The target was a bacterial adenylyltransferase SoFic-like C-terminal domain-containing protein, possibly represented by just one domain: MLEGISQTAQQTIDLIGQIRELMQHTKHRMRDECPKIYRQELLNNLFNHPYTKIEFVMEDLAVSRITATKYLDELASIGLLDKTKVGRSNFYINTPLMALFLERA

The starting binder was a nanobody (VHH), numbered sequentially along its chain: QVQLVESGGGLVQAGGSLRLSCTASGRTDSDLNFAWFRQAPGKEREFLATVLGEGDIRYYMDSVKGRFTISRDKGKNTVYLQMDSLKPEDTAVYYCTAFYLENILNKYWGQGTQVTVSS

A model of the two together, with the target as the first chain:
């Protein structure tokens, strides 16, 4: 009976740890491969949801659309994000983070 | 509301193949994404694969990568899971799911289709 509750709490702790590890790895890759665009606010933006958009980056970083597009396209070019169109909107998918969310659902 | 109906399950020998289909109906649109899950007896539900957008992004868990292929008809709400090189441990009820990226934790679920792989 109580084992089910303990397992759920442990699964949540494990997920948080996996997200922290993924975020740390992403931070190191950004600082190594695209140091000129690295900002803590950009890293945070990538992890607010399993996806991001140009408009989210414009708002969170207070940058122009051109600059936000440059940042996200550079991250896609090094494989940190997967750019795709879903419906009529362009999404930049943090695919490992999306997978972690799908695993928990 | 979105309704999902899976088909294509059945009994197959180890090493064999099956193709699962899932058709979404109701209030669907082009923003809808799809995933496959399974649940074996006595096990937790397991995420297997997802397809995003018009099929240009596909992601697979290691347990099925190289053996399973998820696909989607472009512009349609029919999704497939091609399962090759099946093993007895693939025996499970397979569920199709649909979701919006903005609401990924609240998925629509089908009723499931049984896949049984005999040794």
């Amino acid at each position: 009976m109580l084992e089910g509750i303990s397992q759920t709490a442990q699964q949540t702790i494990d997920l948080i740890g996996q997200i922290r590890e993924l975020m740390q790895h992403t931070k190191h890759r950004m600082r190594d491969e695209c140091p000129k665009i690295y900002r803590q606010e950009l890293l945070n933006n990538l992890f607010n949801h399993p996806y991001t958009k140009i408009e989210f980056v414009m708002e969170d970083l207070a940058v122009s659309r051109i600059t936000a597009t440059k940042y996200l396209d550079e991250l896609a070019s090094i494989g940190l994000l997967d750019k795709t169109k879903v419906g009529r909107s362009n999404f930049y998918i943090n695919t490992p983070l999306m997978a972690l969310f799908l695993e928990r659902a | 509301q979105v309704q999902l109906v899976e088909s294509g399950g059945g009994l197959v020998q180890a090493g064999g193949s099956l193709r699962l289909s899932c058709t979404a109906s109701g209030r669907t649109d082009s923003d809808l994404n799809f995933a496959w899950f399974r649940q074996a007896p006595g096990k937790e539900r397991e995420f297997l694969a997802t397809v995003l957008g018009e099929g240009d992004i596909r992601y697979y868990m290691d347990s099925v990568k190289g053996r399973f292929t998820i696909s989607r008809d472009k512009g349609k709400n029919t999704v497939y899971l091609q399962m090759d090189s099946l093993k007895p441990e693939d025996t499970a009820v397979y569920y199709c799911t649909a979701f919006y990226l903005e609401n990924i934790l609240n998925k629509y679920w089908g009723q499931g289709t049984q896949v049984t792989v005999s040794s």

The site combined a helical face near the target's C terminus (Met98 to Glu103), neighbouring strands (Asp82 to Val86, Phe91 and Ile93), and loop residues such as Tyr51 and Gly87. Initially, binder Phe37, Phe47, Thr50, Phe99 and Ile104 surrounded target Leu102, while CDR2 lay against the strands and CDR3 reached target Tyr51 and Phe91. All structures and outcomes here were computed predictions, and none was measured in a laboratory. Each variant was made from, and compared with, the best design so far.

Following N33M+E54Q+L101N, predicted binding was greatly reduced. No reliable pose emerged. Binder Leu101 in CDR3 had rested on target Tyr51 and Phe91, whereas Asn33 only grazed target Val86 and Glu54 had no stable partner. A polar amide facing those aromatic rings was a plausible cause, although the mutations were not separated.

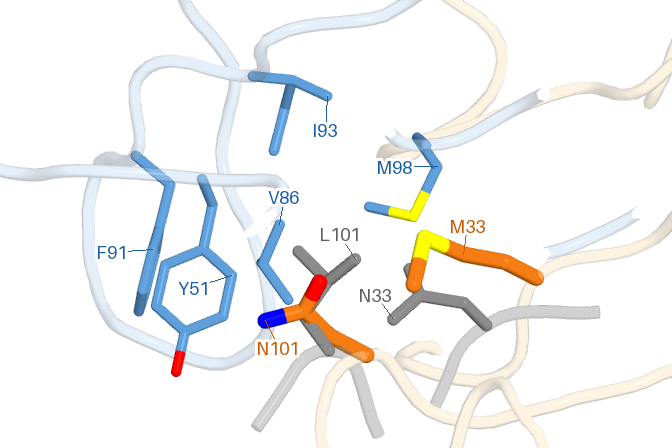
Binder mutations L101N and N33M near target Tyr51, Val86 and Phe91, with old side chains in gray, new ones in orange and target residues in blue. Dashes in these pictures mark polar contacts in a single prediction; the text goes by what most predictions agree on, which may be fewer bonds.

In the Y59R+E102P+L105V variant, modelled recognition of the target was poorer. Binder Tyr59 in CDR2 had covered target Thr95 and Ala99; arginine kept Thr95, formed a salt bridge with Asp82 and hydrogen-bonded to the Gly79 backbone. In CDR3, Pro102 added target Tyr51 to its Phe91 contact, while Val105 lost a faint contact with target Phe101. The pose moved and binder Phe47 and Thr50 left target Leu102, which may have outweighed the new polar bonds.

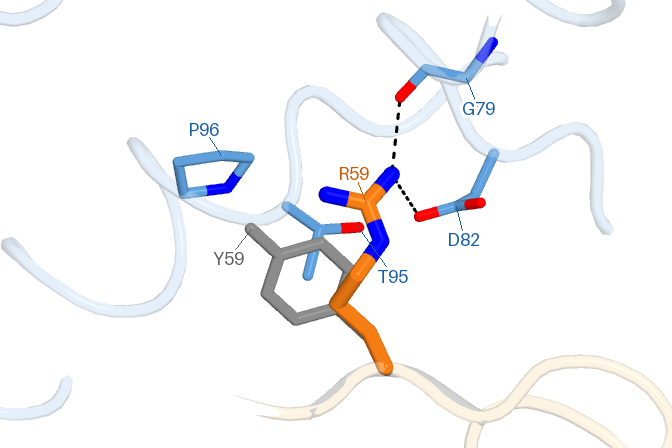
Y59R near target Gly79, Asp82 and Thr95, with the old binder superposed on the new pose.

Predicted affinity increased with E54D+L101I, and both mutations were carried forward. Binder Ile101 kept target Tyr51 and exchanged Phe91 for Ile93 and Met98, suggesting that its branched side chain suited the hydrophobic patch between strand and helix. Asp54 in CDR2, like the glutamate before it, had no stable partner. Elsewhere, binder Asp31 gained target Val86, while Asp56 lost its hydrogen bond to target Thr84.

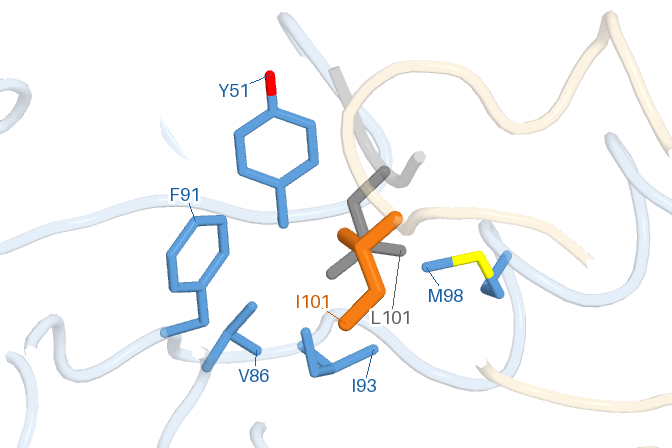
L101I among target Tyr51, Phe91, Ile93 and Met98.

The computed outcome of I57L+Y59F+L105Y was no real change in binding, and the mutations were not retained. Binder Leu57 added target Ile93 to its Asp82 and Thr84 contacts, Phe59 kept Thr95 and Ala99 but lost Pro96, and the previously unengaged position 105 reached Phe101. Binder Ile101 meanwhile lost target Ile93 and Met98, so gains and losses may have cancelled.

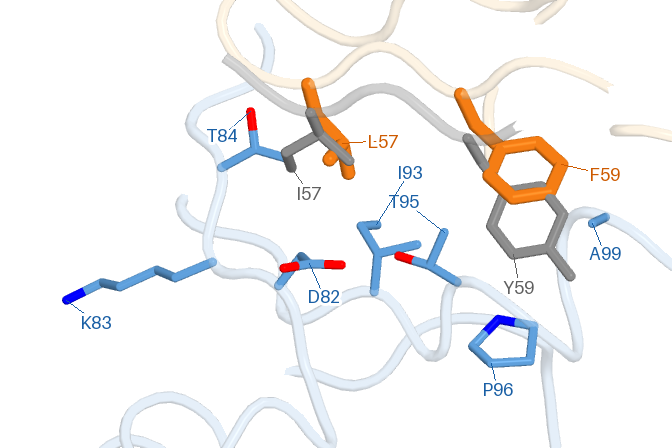
I57L and Y59F beside target Asp82, Thr84, Ile93, Thr95 and Ala99.

For F99M+E102F+K107L, the predicted binding outlook was strongly negative. The binder could not be placed with confidence. All three CDR3 residues had touched the target: Phe99 at Leu102, Glu102 at Tyr51 and Phe91, and Lys107 at Ala105. Losing the ring against target Leu102 was one possible explanation.

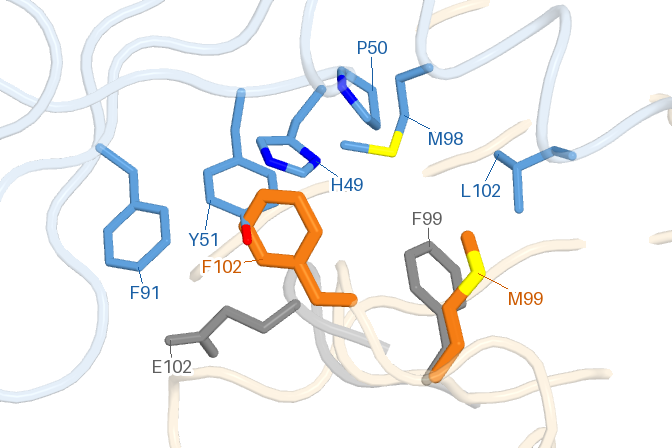
E102F and F99M near target Tyr51, Phe91 and Leu102, with the variant superposed on the earlier pose.

Following G53D+L105F, modelled binding was reduced. Binder Gly53 in CDR2 had only brushed target Thr84, whereas aspartate packed against it and formed a hydrogen bond. Binder Phe105 also gained target Phe101. These added contacts did not explain the decline, though replacing glycine can restrict a loop's backbone.

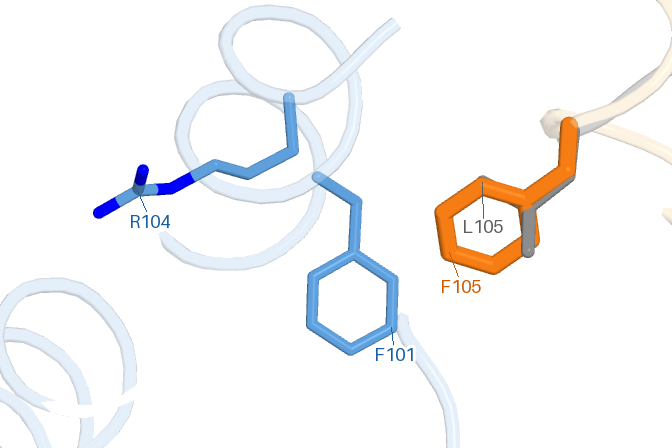
L105F beside target Phe101 and Arg104.

In the I57V+K107A variant, predicted recognition was essentially intact, and the best design so far stood. The smaller binder Val57 still reached target Asp82 and Thr84, while Ala107 gave up lysine's contact with target Ala105. That contact therefore appeared to contribute little.

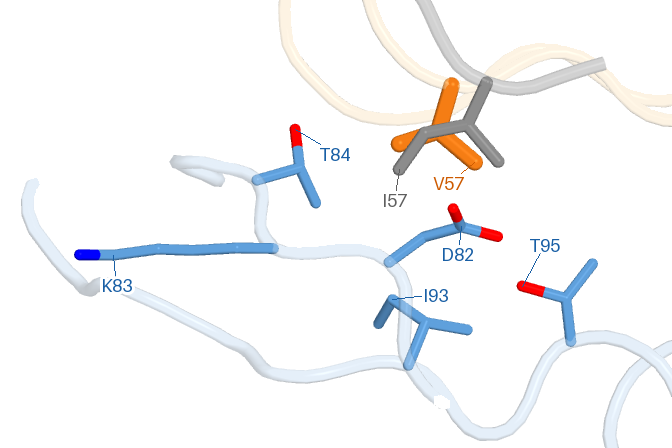
I57V beside target Asp82 and Thr84.

Computed affinity decreased sharply with L52I+D56T+I101P. In CDR2, Ile52 firmed up marginal contacts with target Ile93 and Met98, and Thr56 came only lightly against Thr84. Binder Pro101 kept target Tyr51 but traded Ile93 and Met98 for Val86, and its neighbour Glu102 lost target Phe91. Proline's short, constrained ring probably filled the hydrophobic patch poorly and may have reshaped CDR3.

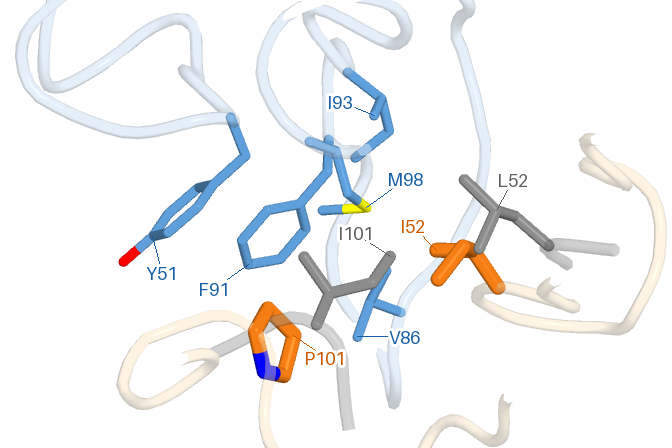
I101P and L52I near target Tyr51, Val86, Ile93 and Met98.

The predicted outcome of L52I+G55N+K107R was a gain in binding, and this became the best design so far. Binder Ile52 settled against target Met98. Asn55, replacing an unengaged CDR2 glycine, hydrogen-bonded to target Thr84 and the Lys83 backbone, while binder Asp54 gained backbone-mediated bonds to Thr84 and Lys85. Arg107 exchanged the contact with target Ala105 for hydrogen bonds to the Leu102 and Arg104 backbone. Amide and guanidinium groups suit exposed backbone at a strand edge and a helix end, although their separate contributions were unresolved.

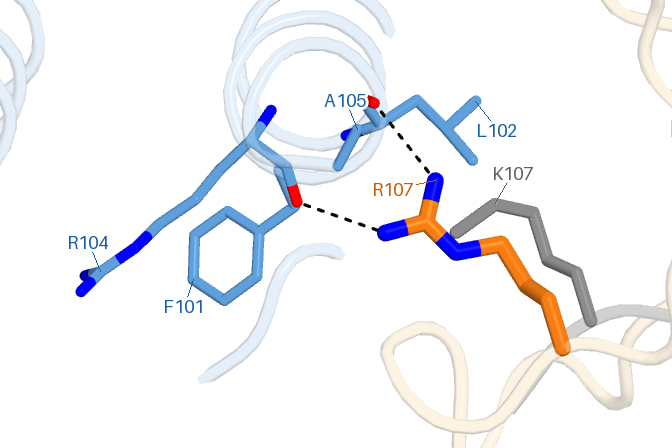
K107R beside target Leu102, Arg104 and Ala105.

The modelled binding outlook for D54E+E102R+L105F was strongly negative. No dependable complex was obtained. Binder Asp54 had bonded to target Thr84 and Lys85, Glu102 had lain against Tyr51 and Phe91, and Leu105 had skimmed Phe101 and Arg104. Since glutamate at binder position 54 had been compatible with the starting pose, the charge reversal at 102, near target Lys53, was a likelier suspect.

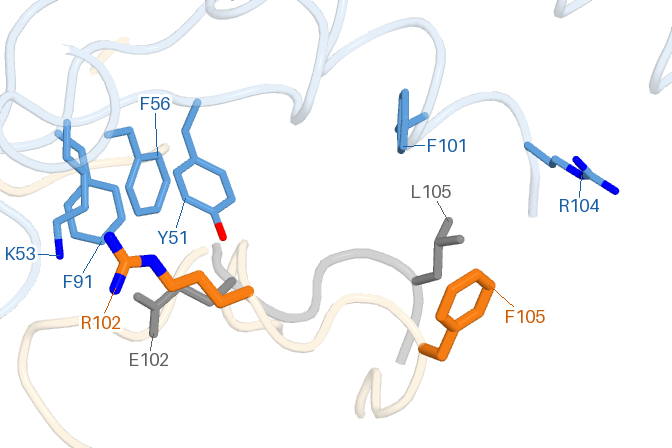
L105F and E102R near target Tyr51, Lys53, Phe91 and Phe101, with the variant superposed on the earlier pose.

Following N55Y+E102Y+L105F, predicted binding fell steeply. Binder Tyr55 still touched target Thr84 and bonded to it through its backbone, but asparagine's bond to the Lys83 backbone disappeared. Binder Tyr102 lost target Phe91 and only grazed Tyr51 and Val86. Phe105 made firmer contact with target Phe101, evidently without compensating.

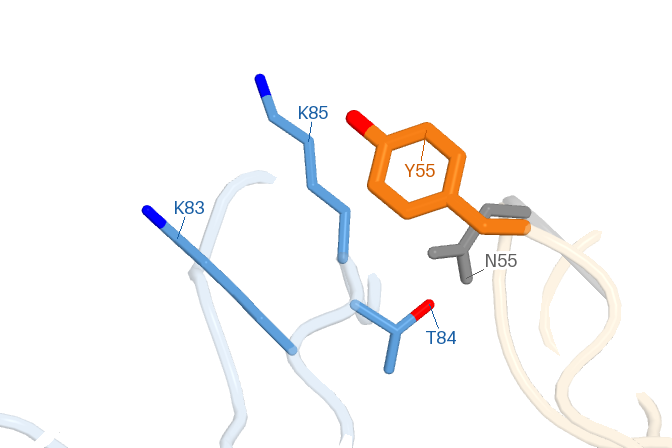
N55Y against target Lys83, Thr84 and Lys85.

In the G53A+F99I variant, computed recognition was much poorer. The model found no convincing pose. Binder Gly53 had lain close to target Thr84, Lys85 and Val86, perhaps leaving little room for a methyl group, and Phe99 had rested on target Leu102. Both positions had been altered in earlier unfavourable variants, so either could have been responsible.

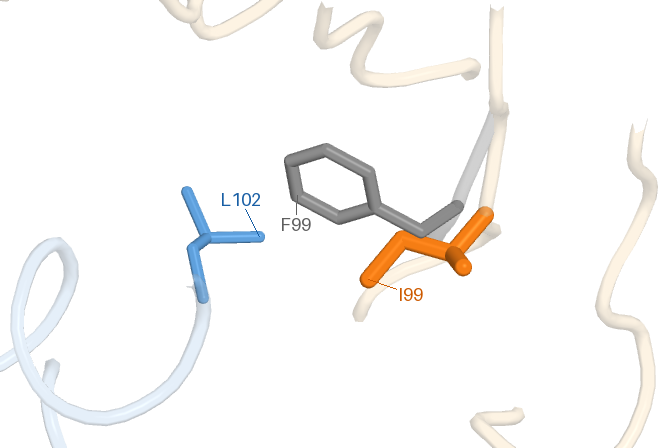
F99I near target Leu102, with the variant superposed on the earlier pose.

Predicted affinity was roughly maintained with S30T+D54Y, which was not carried forward. In CDR1, Thr30 lost serine's slight contact with target Gly87. Binder Tyr54 still lay against target Lys85 but lacked the backbone-mediated bonds to Thr84 and Lys85, suggesting that neither those bonds nor the negative charge was essential.

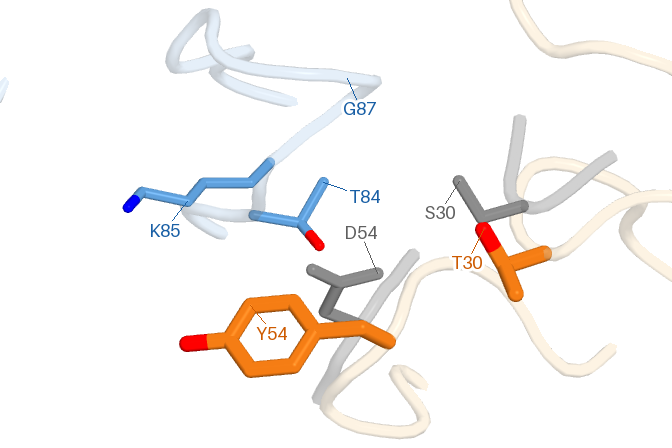
D54Y and S30T near target Thr84, Lys85 and Gly87.

The modelled outcome of I52F+I104P+R107D was a large loss of binding. Binder Phe52 added target Tyr51 to its Met98 contact. Pro104 in CDR3 kept target Phe101 and bonded to Arg104 through its backbone, but lost Met98 and Leu102. Binder Asp107 formed a salt bridge with target Arg104 in place of arginine's bonds to the target backbone. The pose shifted, and the salt bridge apparently could not replace the lost grip on the helix.

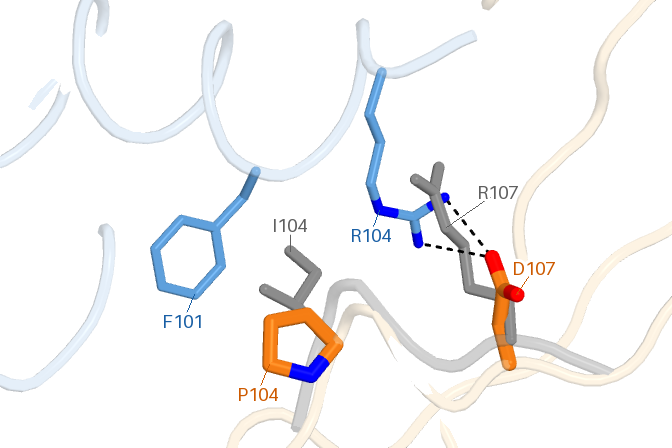
I104P and R107D beside target Phe101 and Arg104, with the old binder superposed on the new pose.

For D31S+N55D, the computed binding outlook was strongly negative. Binder Ser31 in CDR1 lost aspartate's contact with target Val86 and its bond to the Gly87 backbone. Binder Asp55 left target Lys83 and Thr84 for Phe91 and a salt bridge with Lys53 as the pose changed. Unlike asparagine, a carboxylate cannot donate a hydrogen bond, which may have helped release CDR2 from the strand.

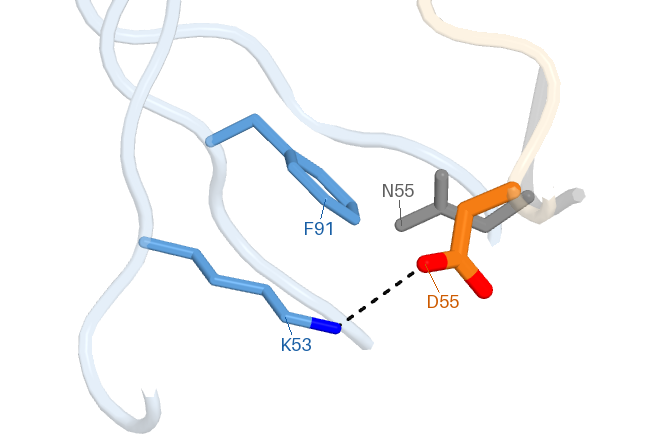
N55D near target Lys53 and Phe91, with the old binder superposed on the new pose.

Following F99R+I104M, predicted binding was greatly reduced. The binder had no trustworthy placement. Binder Phe99 and Ile104 had both contacted target Leu102, with Ile104 also covering Met98 and Phe101. A charged side chain on this hydrophobic face was probably costly, and the result matched the earlier variants lacking Phe99.

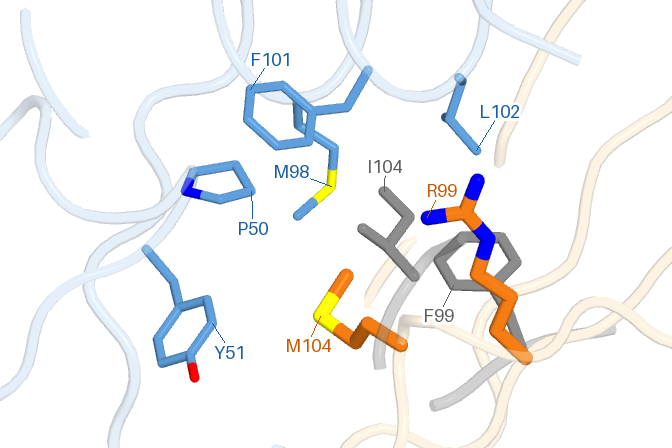
I104M and F99R near target Met98, Phe101 and Leu102, with the variant superposed on the earlier pose.

In the D54R+R58T+I104V variant, modelled recognition was better, and all three mutations were kept. Binder Arg54 retained the backbone-mediated bond to target Thr84, gave up Lys85 and reached the Gly87 backbone. Position 58 in CDR2 had no stable partner before or after. The smaller Val104 preserved contact with target Met98, Phe101 and Leu102, while binder Arg107 now packed against Leu102 and Ile52 loosened from Met98. Arginine's reach or a closer fit on the helix could have accounted for the gain.

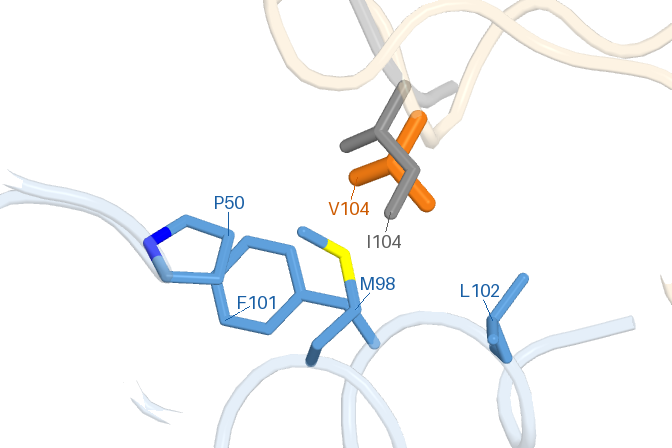
I104V against target Met98, Phe101 and Leu102.

Predicted affinity decreased with D31S+I57L+R107Q. Binder Ser31 kept only faint contact with target Val86 and Gly87, Leu57 traded Thr84 for Ile93, and Gln107 lost the bonds to the Leu102 and Arg104 backbone. Binder Arg54 also came close to the like-charged target Lys85. Because I57L had appeared in a neutral variant, the lost hydrogen bonds at both ends of the site seemed the likelier cause.

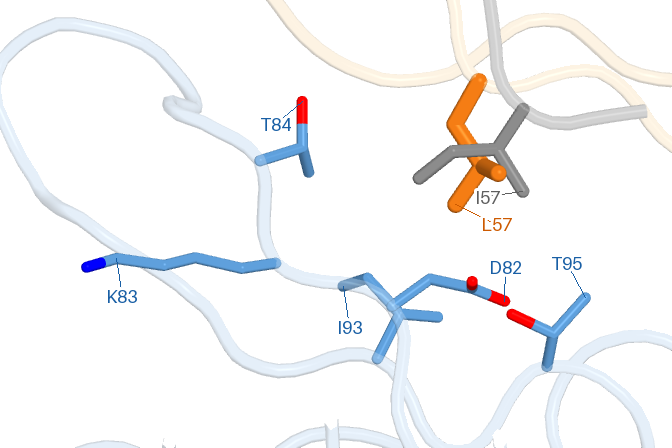
I57L beside target Asp82, Thr84 and Ile93.

The computed outcome of I52F+R54E+V104F was a large loss of binding. Binder Phe52 expanded a marginal contact with target Met98 to include Ile93 and Thr95, and Glu54 exchanged the Gly87 bond for contact with Lys85. Phe104 kept target Phe101 and reached Pro50, but lost Met98 and Leu102, while binder Arg107 lost its bond to target Arg104. The added rings may have been too bulky to seat against the helix.

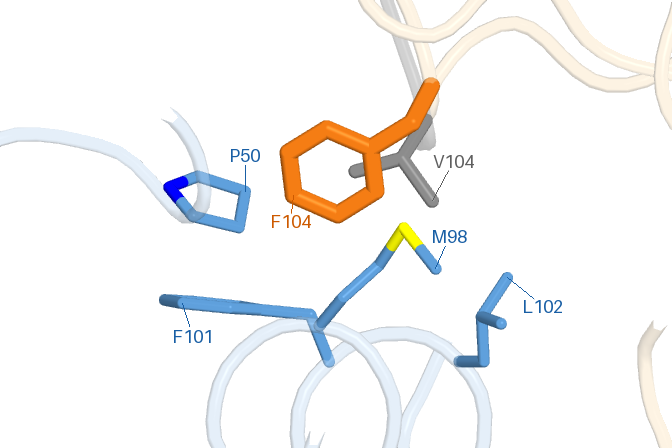
V104F near target Pro50, Met98, Phe101 and Leu102.

The best design overall carried L52I+E54R+G55N+R58T+L101I+I104V+K107R. It had a confidently modelled interface and was predicted to bind far better than the starting design: QVQLVESGGGLVQAGGSLRLSCTASGRTDSDLNFAWFRQAPGKEREFLATVIGRNDITYYMDSVKGRFTISRDKGKNTVYLQMDSLKPEDTAVYYCTAFYIENVLNRYWGQGTQVTVSS

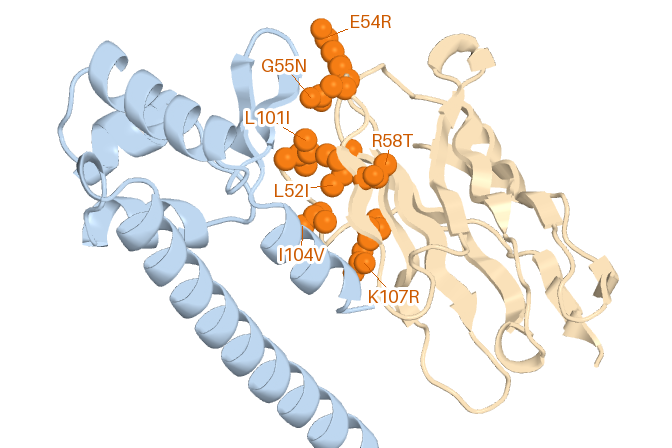
The final complex, with the target in pale blue, the binder in pale orange and side chains that differ from the start as orange spheres.

The predictions favoured a hydrophobic core around target Leu102, formed by binder Phe37, Phe47, Thr50 and Phe99. A compact branched residue at binder position 104, valine or isoleucine, extended it over target Met98 and Phe101. Isoleucine at binder position 101 suited target Tyr51, Phe91, Ile93 and Met98, with Glu102 alongside. An aliphatic residue at binder position 57 and an aromatic one at 59 covered the adjoining strand and the start of the helix.

Around this core, the predictions favoured hydrogen bonds to the target backbone: binder Asn55 to Lys83, Asp31 and Arg54 to Gly87, and Arg107 to Leu102 and Arg104. Binder position 54 nevertheless accepted varied side chains. The models argued against replacing binder Phe99, Gly53, Asp31 or Glu102, and against proline or asparagine at 101, proline or phenylalanine at 104, phenylalanine at 52, and tyrosine or aspartate at 55. Aromatic residues at binder position 105 brought no evident benefit, nor did salt bridges that came with a displaced pose. Because mutations were always made in combination, each of these preferences remained an inference.